The target is a DUF559 domain-containing protein from an unclassified Arthrobacter.

Target sequence: MLTRHPKLKGIVKARQALELIRPGSDSAPETFLRLALTAAGLPEPELQVRVVPGDPHSPAADLGYRKQRVAIQYDGGHHLTREQQSRDNRRDESFNAAGWRYFKFNADDLAGDFRGAVQRVRAALRTL

Starting minibinder: MSASQEEVVRSLEELIRKLRENGLPEDIVREAIELKRLLERGEIIVPARIIVPYIESVLREMQ

Here is the predicted structure of the unmutated complex.
């Protein structure tokens, strides 16, 4: 039914667009970052990429490219507790120790449409 | 309001116009108008280079 009405098919996508814009929604900066990467022609990243695949206790990044060992995290919180900062540092160390390039991006990167973030990730994907 | 956020607002205005022209759901029109006002007031900021092309793709699917 909807497939025979192009305007009705566009309604589903219109609702999705509004969801991405809506404050406090399920639309997360990770989704914007993923869309920015794919819109720039980079491969679709994996979600919730763990240092040790299949281990629920393994550190995980929001997005990543396992073949190229690139991990990407969005960090929206600038006022971290000492405990939260220590956990973040341990995650960074775990990815680095396993030979990953680990990137953290924040609200400043979001405000710039993730332009710089995309360029940095692209450059990382072009190297070993 | 920045120039990039102005682009978002303009694309959302076009979406609202298309929804109204086709007599489509009032709930989606009301939500779009509310989000437009939040963007205009600077109360929300979205990545225009991601959102504008996405909305343009939606507009192309609507006749």
């Amino acid at each position: 039914m909807l497939t025979r009405h192009p305007k009705l098919k566009g309604i589903v996508k219109a609702r999705q667009a509004l969801e991405l814009i809506r404050p406090g929604s399920d639309s997360a900066p990770e989704t914007f970052l993923r869309l920015a990467l794919t819109a720039a022609g980079l491969p679709e990243p994996e979600l919730q990429v763990r240092v040790v695949p299949g281990d629920p206790h393994s550190p995980a990044a929001d997005l990543g490219y396992r073949k190229q060992r690139v991990a990407i995290q969005y960090d929206g919180g600038h006022h971290l507790t000492r405990e939260q900062q220590s956990r973040d540092n341990r995650r960074d160390e775990s990815f680095n120790a396993a030979g990953w390039r680990y990137f953290k991006f924040n609200a400043d990167d979001l405000a710039g449409d993730f332009r710089g973030a995309v360029q940095r990730v692209r450059a990382a994907l072009r190297t070993l | 309001m920045s120039a990039s956020q102005e682009e978002v607002v303009r694309s959302l205005e076009e979406l609202i116009r298309k929804l109204r022209e086709n007599g489509l759901p009032e709930d989606i029109v009301r939500e779009a108008i509310e989000l437009k006002r939040l963007l205009e007031r600077g109360e929300i900021i979205v990545p225009a280079r991601i959102i504008v092309p996405y909305i343009e793709s939606v507009l192309r699917e609507m006749q």

All structures and binding effects here are model predictions, not experimental findings.

## Round 1: position 44

Problem: Would swapping the starting design for the Ile44→Ala variant improve predicted binding?

Solution: Yes, and it becomes the current lead. This binder loop residue touches target Pro23 before and after, so a small side chain appears sufficient. Binder Leu39 gains contact with target Ile21, while binder Tyr54 leaves target Gln16.

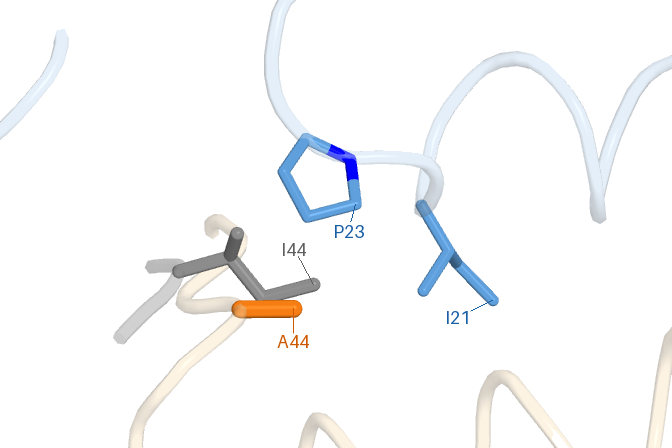
Ile44→Ala beside target Ile21 and Pro23, with the old side chain gray, the new one orange and target residues blue. Throughout, dashed lines are the polar contacts of just the one model drawn; the description keeps to bonds found in a majority of the models.

## Round 2: positions 4 and 26

Problem: Does the Ser4→Glu/Glu26→Asp variant lose predicted affinity?

Solution: No, it gains, and both changes stay. Neither position, in binder helices 1 and 2 respectively, holds a steady target contact before or after, so contacts leave the gain unexplained.

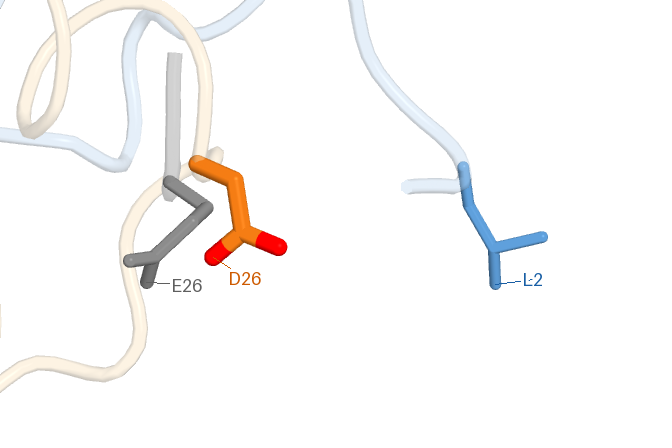
Glu26→Asp with target Leu2.

## Round 3: position 46

Problem: True or false: compared with the current lead, Val46→Thr changes predicted binding very little.

Solution: False; it improves, and threonine is kept. The pose shifts, moving this helix 3 residue from target Ile21 and Phe32 to Leu110. Binder Pro25, Pro47 and Tyr54 gain contacts as Leu24, Ala32 and Leu35 lose some. The benefit may lie in this reseating more than in the new hydroxyl.

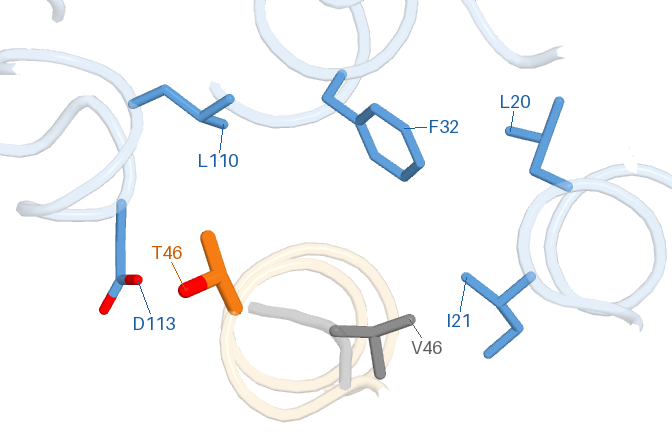
Val46→Thr with target Leu20, Ile21, Phe32, Leu110 and Asp113.

## Round 4: position 51

Problem: Would adopting Ile51→Ala improve modelled binding?

Solution: No, it is a setback. From helix 3, isoleucine reaches target Ala17, Ile21 and Phe32, whereas alanine reaches only Ile21, probably leaving this hydrophobic patch underfilled. Binder Glu61 also loses its salt bridge to target Lys13.

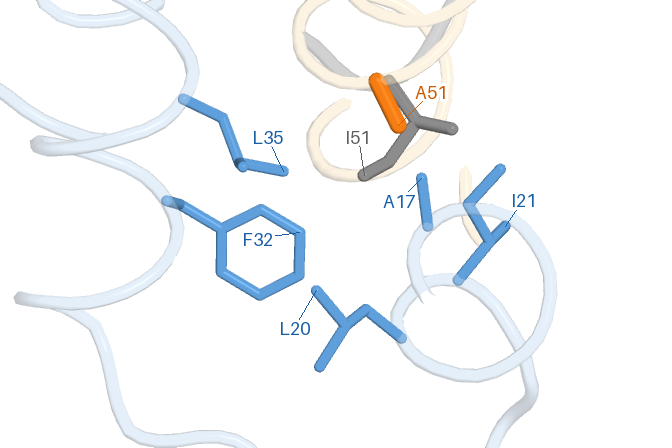
Ile51→Ala with target Ala17, Leu20, Ile21, Phe32 and Leu35.

## Round 5: position 27

Problem: Does Asp27→Gly cost predicted affinity?

Solution: Yes, so aspartate stays. Glycine cannot make its salt bridge from helix 2 to target Arg15, and binder Glu31 now sits near the like-charged target Glu19. Both effects plausibly worsen the charge match.

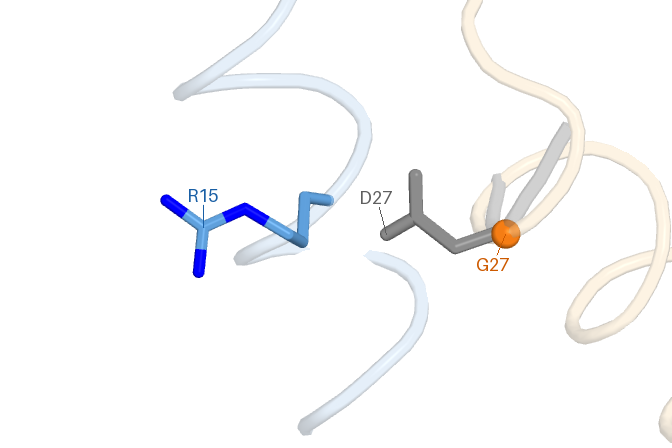
Asp27→Gly with target Arg15.

## Round 6: positions 24, 51, 54 and 62

Problem: True or false: Leu24→Lys/Ile51→Phe/Tyr54→Trp/Met62→Gln makes little difference to computed binding.

Solution: False; it deteriorates sharply, and the variant has no reliable placement. In the current lead, loop residue Leu24 grazes target Ile11 and Ala14. Along helix 3, Ile51 and Tyr54 flank target Ala17, and Met62 meets target Lys7 and Gly10. Larger rings may crowd the interface, but no single change can be blamed.

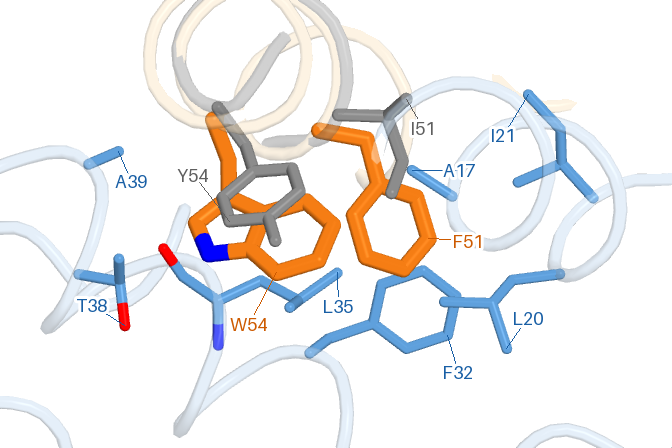
Tyr54→Trp/Ile51→Phe laid onto the earlier pose, with target Ala17, Leu20, Ile21, Phe32, Leu35, Thr38 and Ala39.

## Round 7: position 58

Problem: Would trading the current lead for Val58→Met improve predicted binding?

Solution: No, it is a major setback. Valine in helix 3 rests against target Gly10 and Lys13. Methionine keeps only Lys13, and binder Glu61's salt bridge to that lysine disappears. A compact side chain seems to fit better against the backbone that glycine leaves exposed.

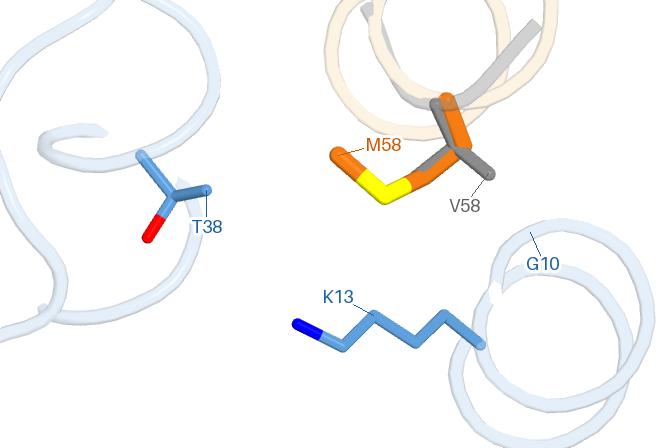
Val58→Met with target Gly10, Lys13 and Thr38.

## Round 8: position 62

Problem: Does Met62→Leu lower modelled affinity?

Solution: Yes, so methionine remains. At the end of helix 3, leucine still touches target Gly10 but trades packing against Lys7 for a backbone hydrogen bond. The pose shifts, and binder Pro25 and Ile28 leave target Ile11 while binder Thr46 leaves target Leu110. New contacts, including a salt bridge from binder Glu34 to target Arg22, apparently fail to compensate.

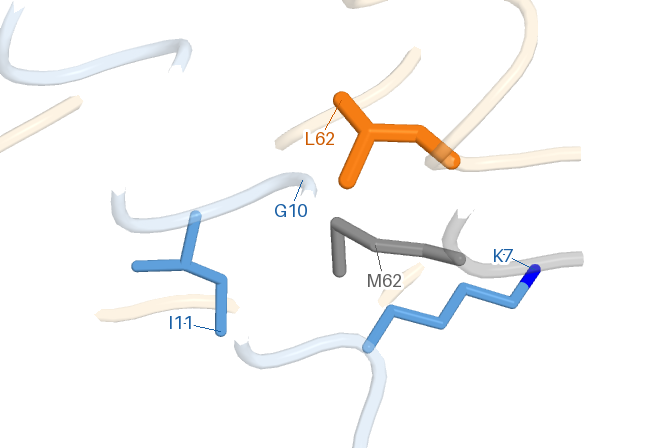
Met62→Leu with target Lys7, Gly10 and Ile11, the old binder laid onto the new pose.

## Round 9: position 24

Problem: True or false: Leu24→Ser leaves predicted binding much the same.

Solution: False; it falls steeply, and no convincing pose emerges. Leucine only brushes target Ile11 and Ala14, too little to explain the drop. It may instead brace the binder loop between helices 1 and 2, a job a small polar residue would do poorly.

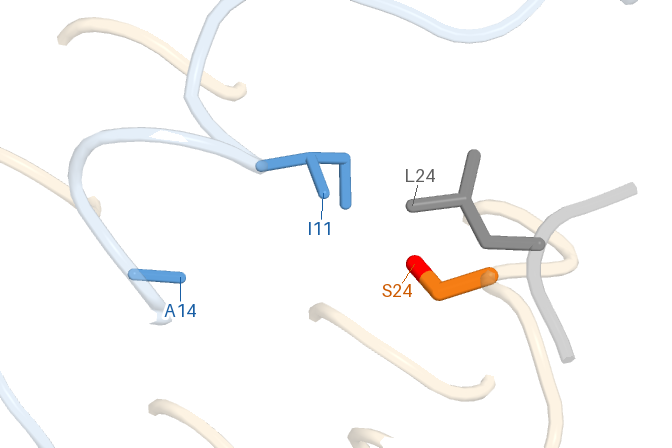
Leu24→Ser with target Ile11 and Ala14.

## Round 10: positions 38, 39, 46 and 53

Problem: Would switching to Leu38→Ile/Leu39→Val/Thr46→Val/Pro53→Ala improve computed binding?

Solution: Yes, and all four carry forward. In helix 2, position 38 still skims target Ile21, and position 39 still lacks a steady contact. In helix 3, the restored Val46 keeps target Leu110 and adds Asp113, position 53 still skims target Ala39, and Tyr54 picks up target Lys13. Removing proline may steady that helix, though the credit cannot be divided. Threonine at 46 is evidently dispensable.

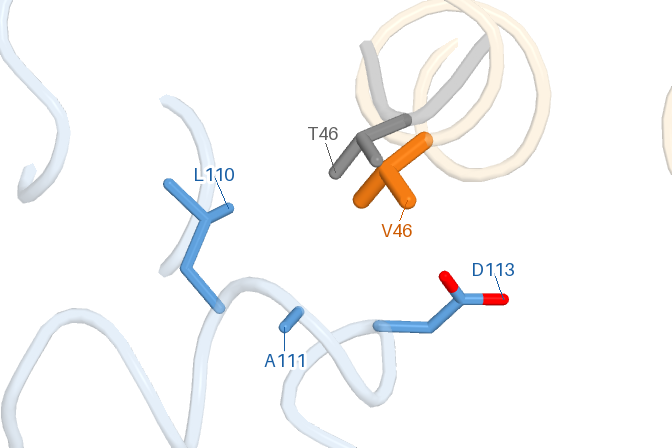
Thr46→Val with target Leu110, Ala111 and Asp113.

## Round 11: positions 24, 55, 57 and 61

Problem: Does the Leu24→Tyr/Ile55→Val/Ser57→Asp/Glu61→Ala variant give up predicted affinity?

Solution: Yes, a great deal, and its placement becomes uncertain. Besides altering the loop, it shortens Ile55, which covers target Ala14, Ala17 and Leu18. Further along helix 3, it puts a charge beside target Thr38 and Ala39 and removes the salt bridge to target Lys13. Any of these could contribute.

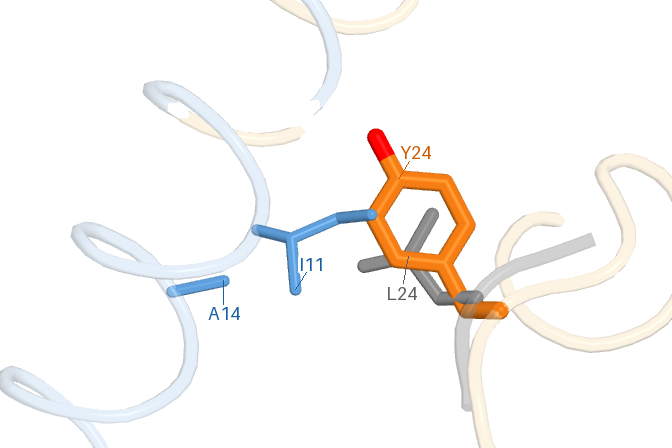
Leu24→Tyr laid onto the earlier pose, with target Ile11 and Ala14.

## Round 12: positions 35 and 54

Problem: True or false: Leu35→Ile/Tyr54→Gln barely alters modelled binding.

Solution: False; it worsens greatly, leaving no dependable pose. In the current lead, binder Leu35 in helix 2 touches target Ile21, and Tyr54 spans target Lys13, Ala17, Leu35 and Thr38. Glutamine lacks that broad aromatic face, although isoleucine's different branching may also matter.

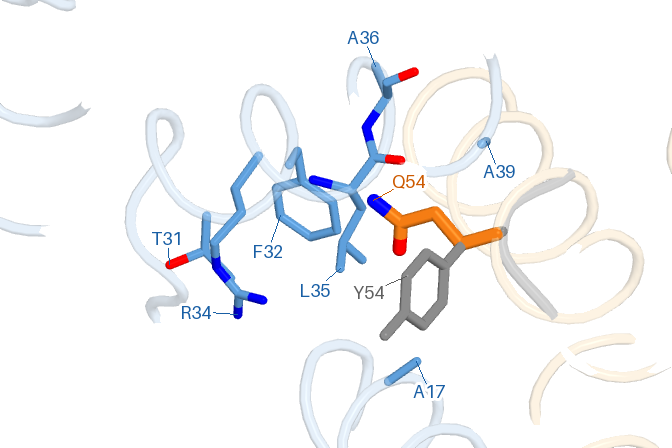
Tyr54→Gln laid onto the earlier pose, with target Ala17, Thr31, Phe32, Arg34, Leu35, Ala36 and Ala39.

## Round 13: positions 50 and 62

Problem: Would replacing the current lead with Ile50→Trp/Met62→Gly improve predicted binding?

Solution: No, it is far worse and cannot be placed with confidence. Ile50 in helix 3 nestles among target Phe32, Leu35, Ala36 and Asp113, where tryptophan may be too bulky. Glycine also removes the side chain that meets target Lys7 and Gly10, so the cause is ambiguous.

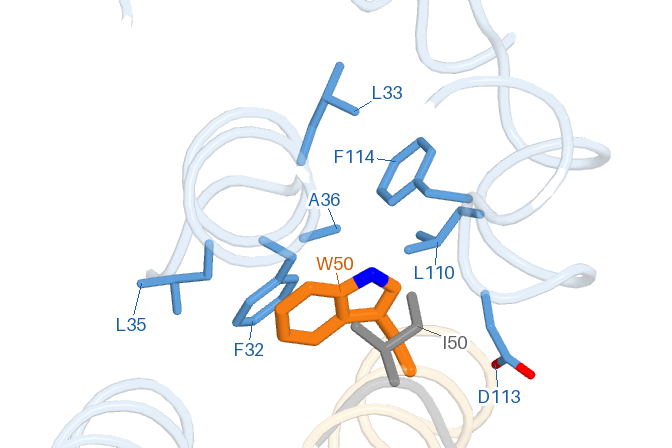
Ile50→Trp with target Phe32, Leu33, Leu35, Ala36, Leu110, Asp113 and Phe114.

## Round 14: positions 28 and 53

Problem: Is Ile28→Glu/Ala53→Tyr expected to lose affinity?

Solution: Yes, heavily, with no trustworthy pose. Ile28 in helix 2 lies against target Ile11 and Arg15, and glutamate could pair with the arginine but would suit Ile11 poorly. Tyrosine adds bulk where Ala53 just reaches target Ala39. Either change might be responsible.

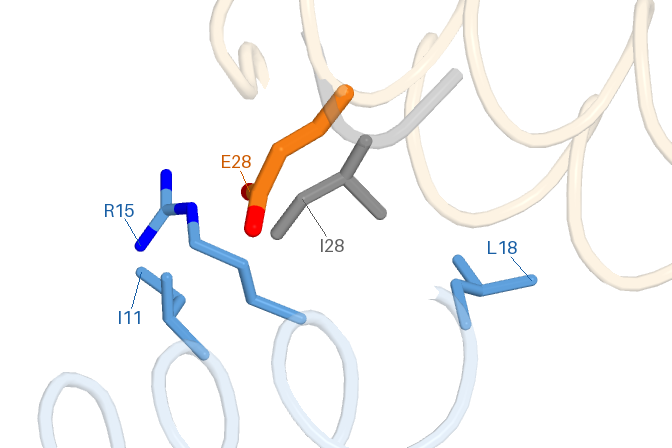
Ile28→Glu laid onto the earlier pose, with target Ile11, Arg15 and Leu18.

## Round 15: position 54

Problem: True or false: Tyr54→Val has little effect on predicted binding.

Solution: False; it drops sharply, and the model finds no secure placement. Valine is probably too short to span target Lys13, Ala17, Leu35 and Thr38. This lone change suggests that tyrosine's size and shape matter beyond simple hydrophobicity.

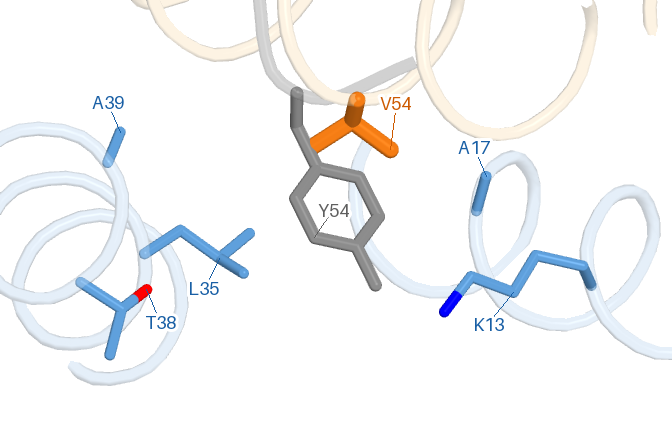
Tyr54→Val with target Lys13, Ala17, Leu35, Thr38 and Ala39.

## Round 16: position 32

Problem: Would taking Ala32→Pro improve computed binding?

Solution: No, it is a large setback. Both residues touch target Leu18, while contact with target Ile11 passes from binder Pro25 to Leu24. That small exchange explains little. More likely, proline distorts helix 2 because it cannot donate a backbone hydrogen bond.

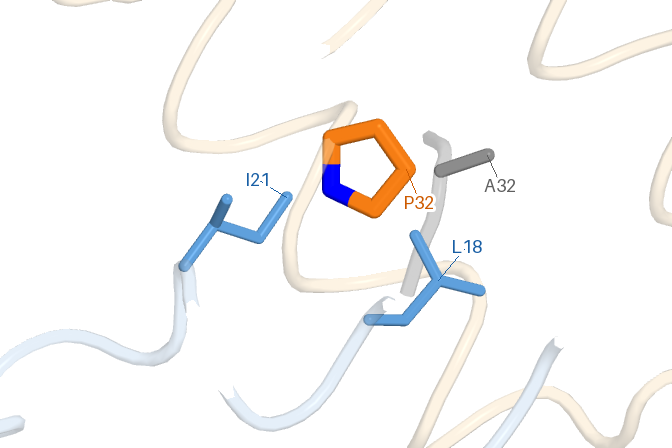
Ala32→Pro with target Leu18 and Ile21.

## What this target wants

The best design comes from round 10 and carries Ser4→Glu/Glu26→Asp/Leu38→Ile/Leu39→Val/Ile44→Ala/Pro53→Ala. It is predicted to bind far better than the start, with a confidently modelled interface.

Final sequence: MSAEQEEVVRSLEELIRKLRENGLPDDIVREAIELKRIVERGEAIVPARIIVAYIESVLREMQ

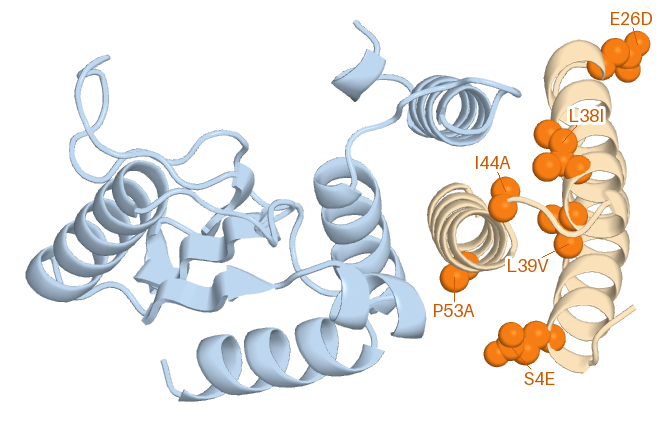
The final complex, with the target pale blue, the binder pale orange and side chains that differ from the start as orange spheres.

The predictions favor a largely hydrophobic face on binder helix 3. Isoleucines at 50, 51 and 55 cover the target surface around Ala17, Leu18 and Phe32, beside the broad ring of Tyr54. Compact Val58 and flexible Met62 lie over target Gly10, while valine or threonine at 46 meets target Leu110. Helix 2 adds nonpolar contacts through Ile28, Ala32 and Leu35. Charges complete the fit, with binder Asp27, Glu61 and Arg49 pairing with target Arg15, Lys13 and Asp113, respectively.

The predictions argue against shrinking binder Ile51 or Tyr54, lengthening Val58, swapping Met62 for leucine, removing Asp27's side chain or placing proline at 32. They also favor keeping Leu24, even though it makes little contact with the target.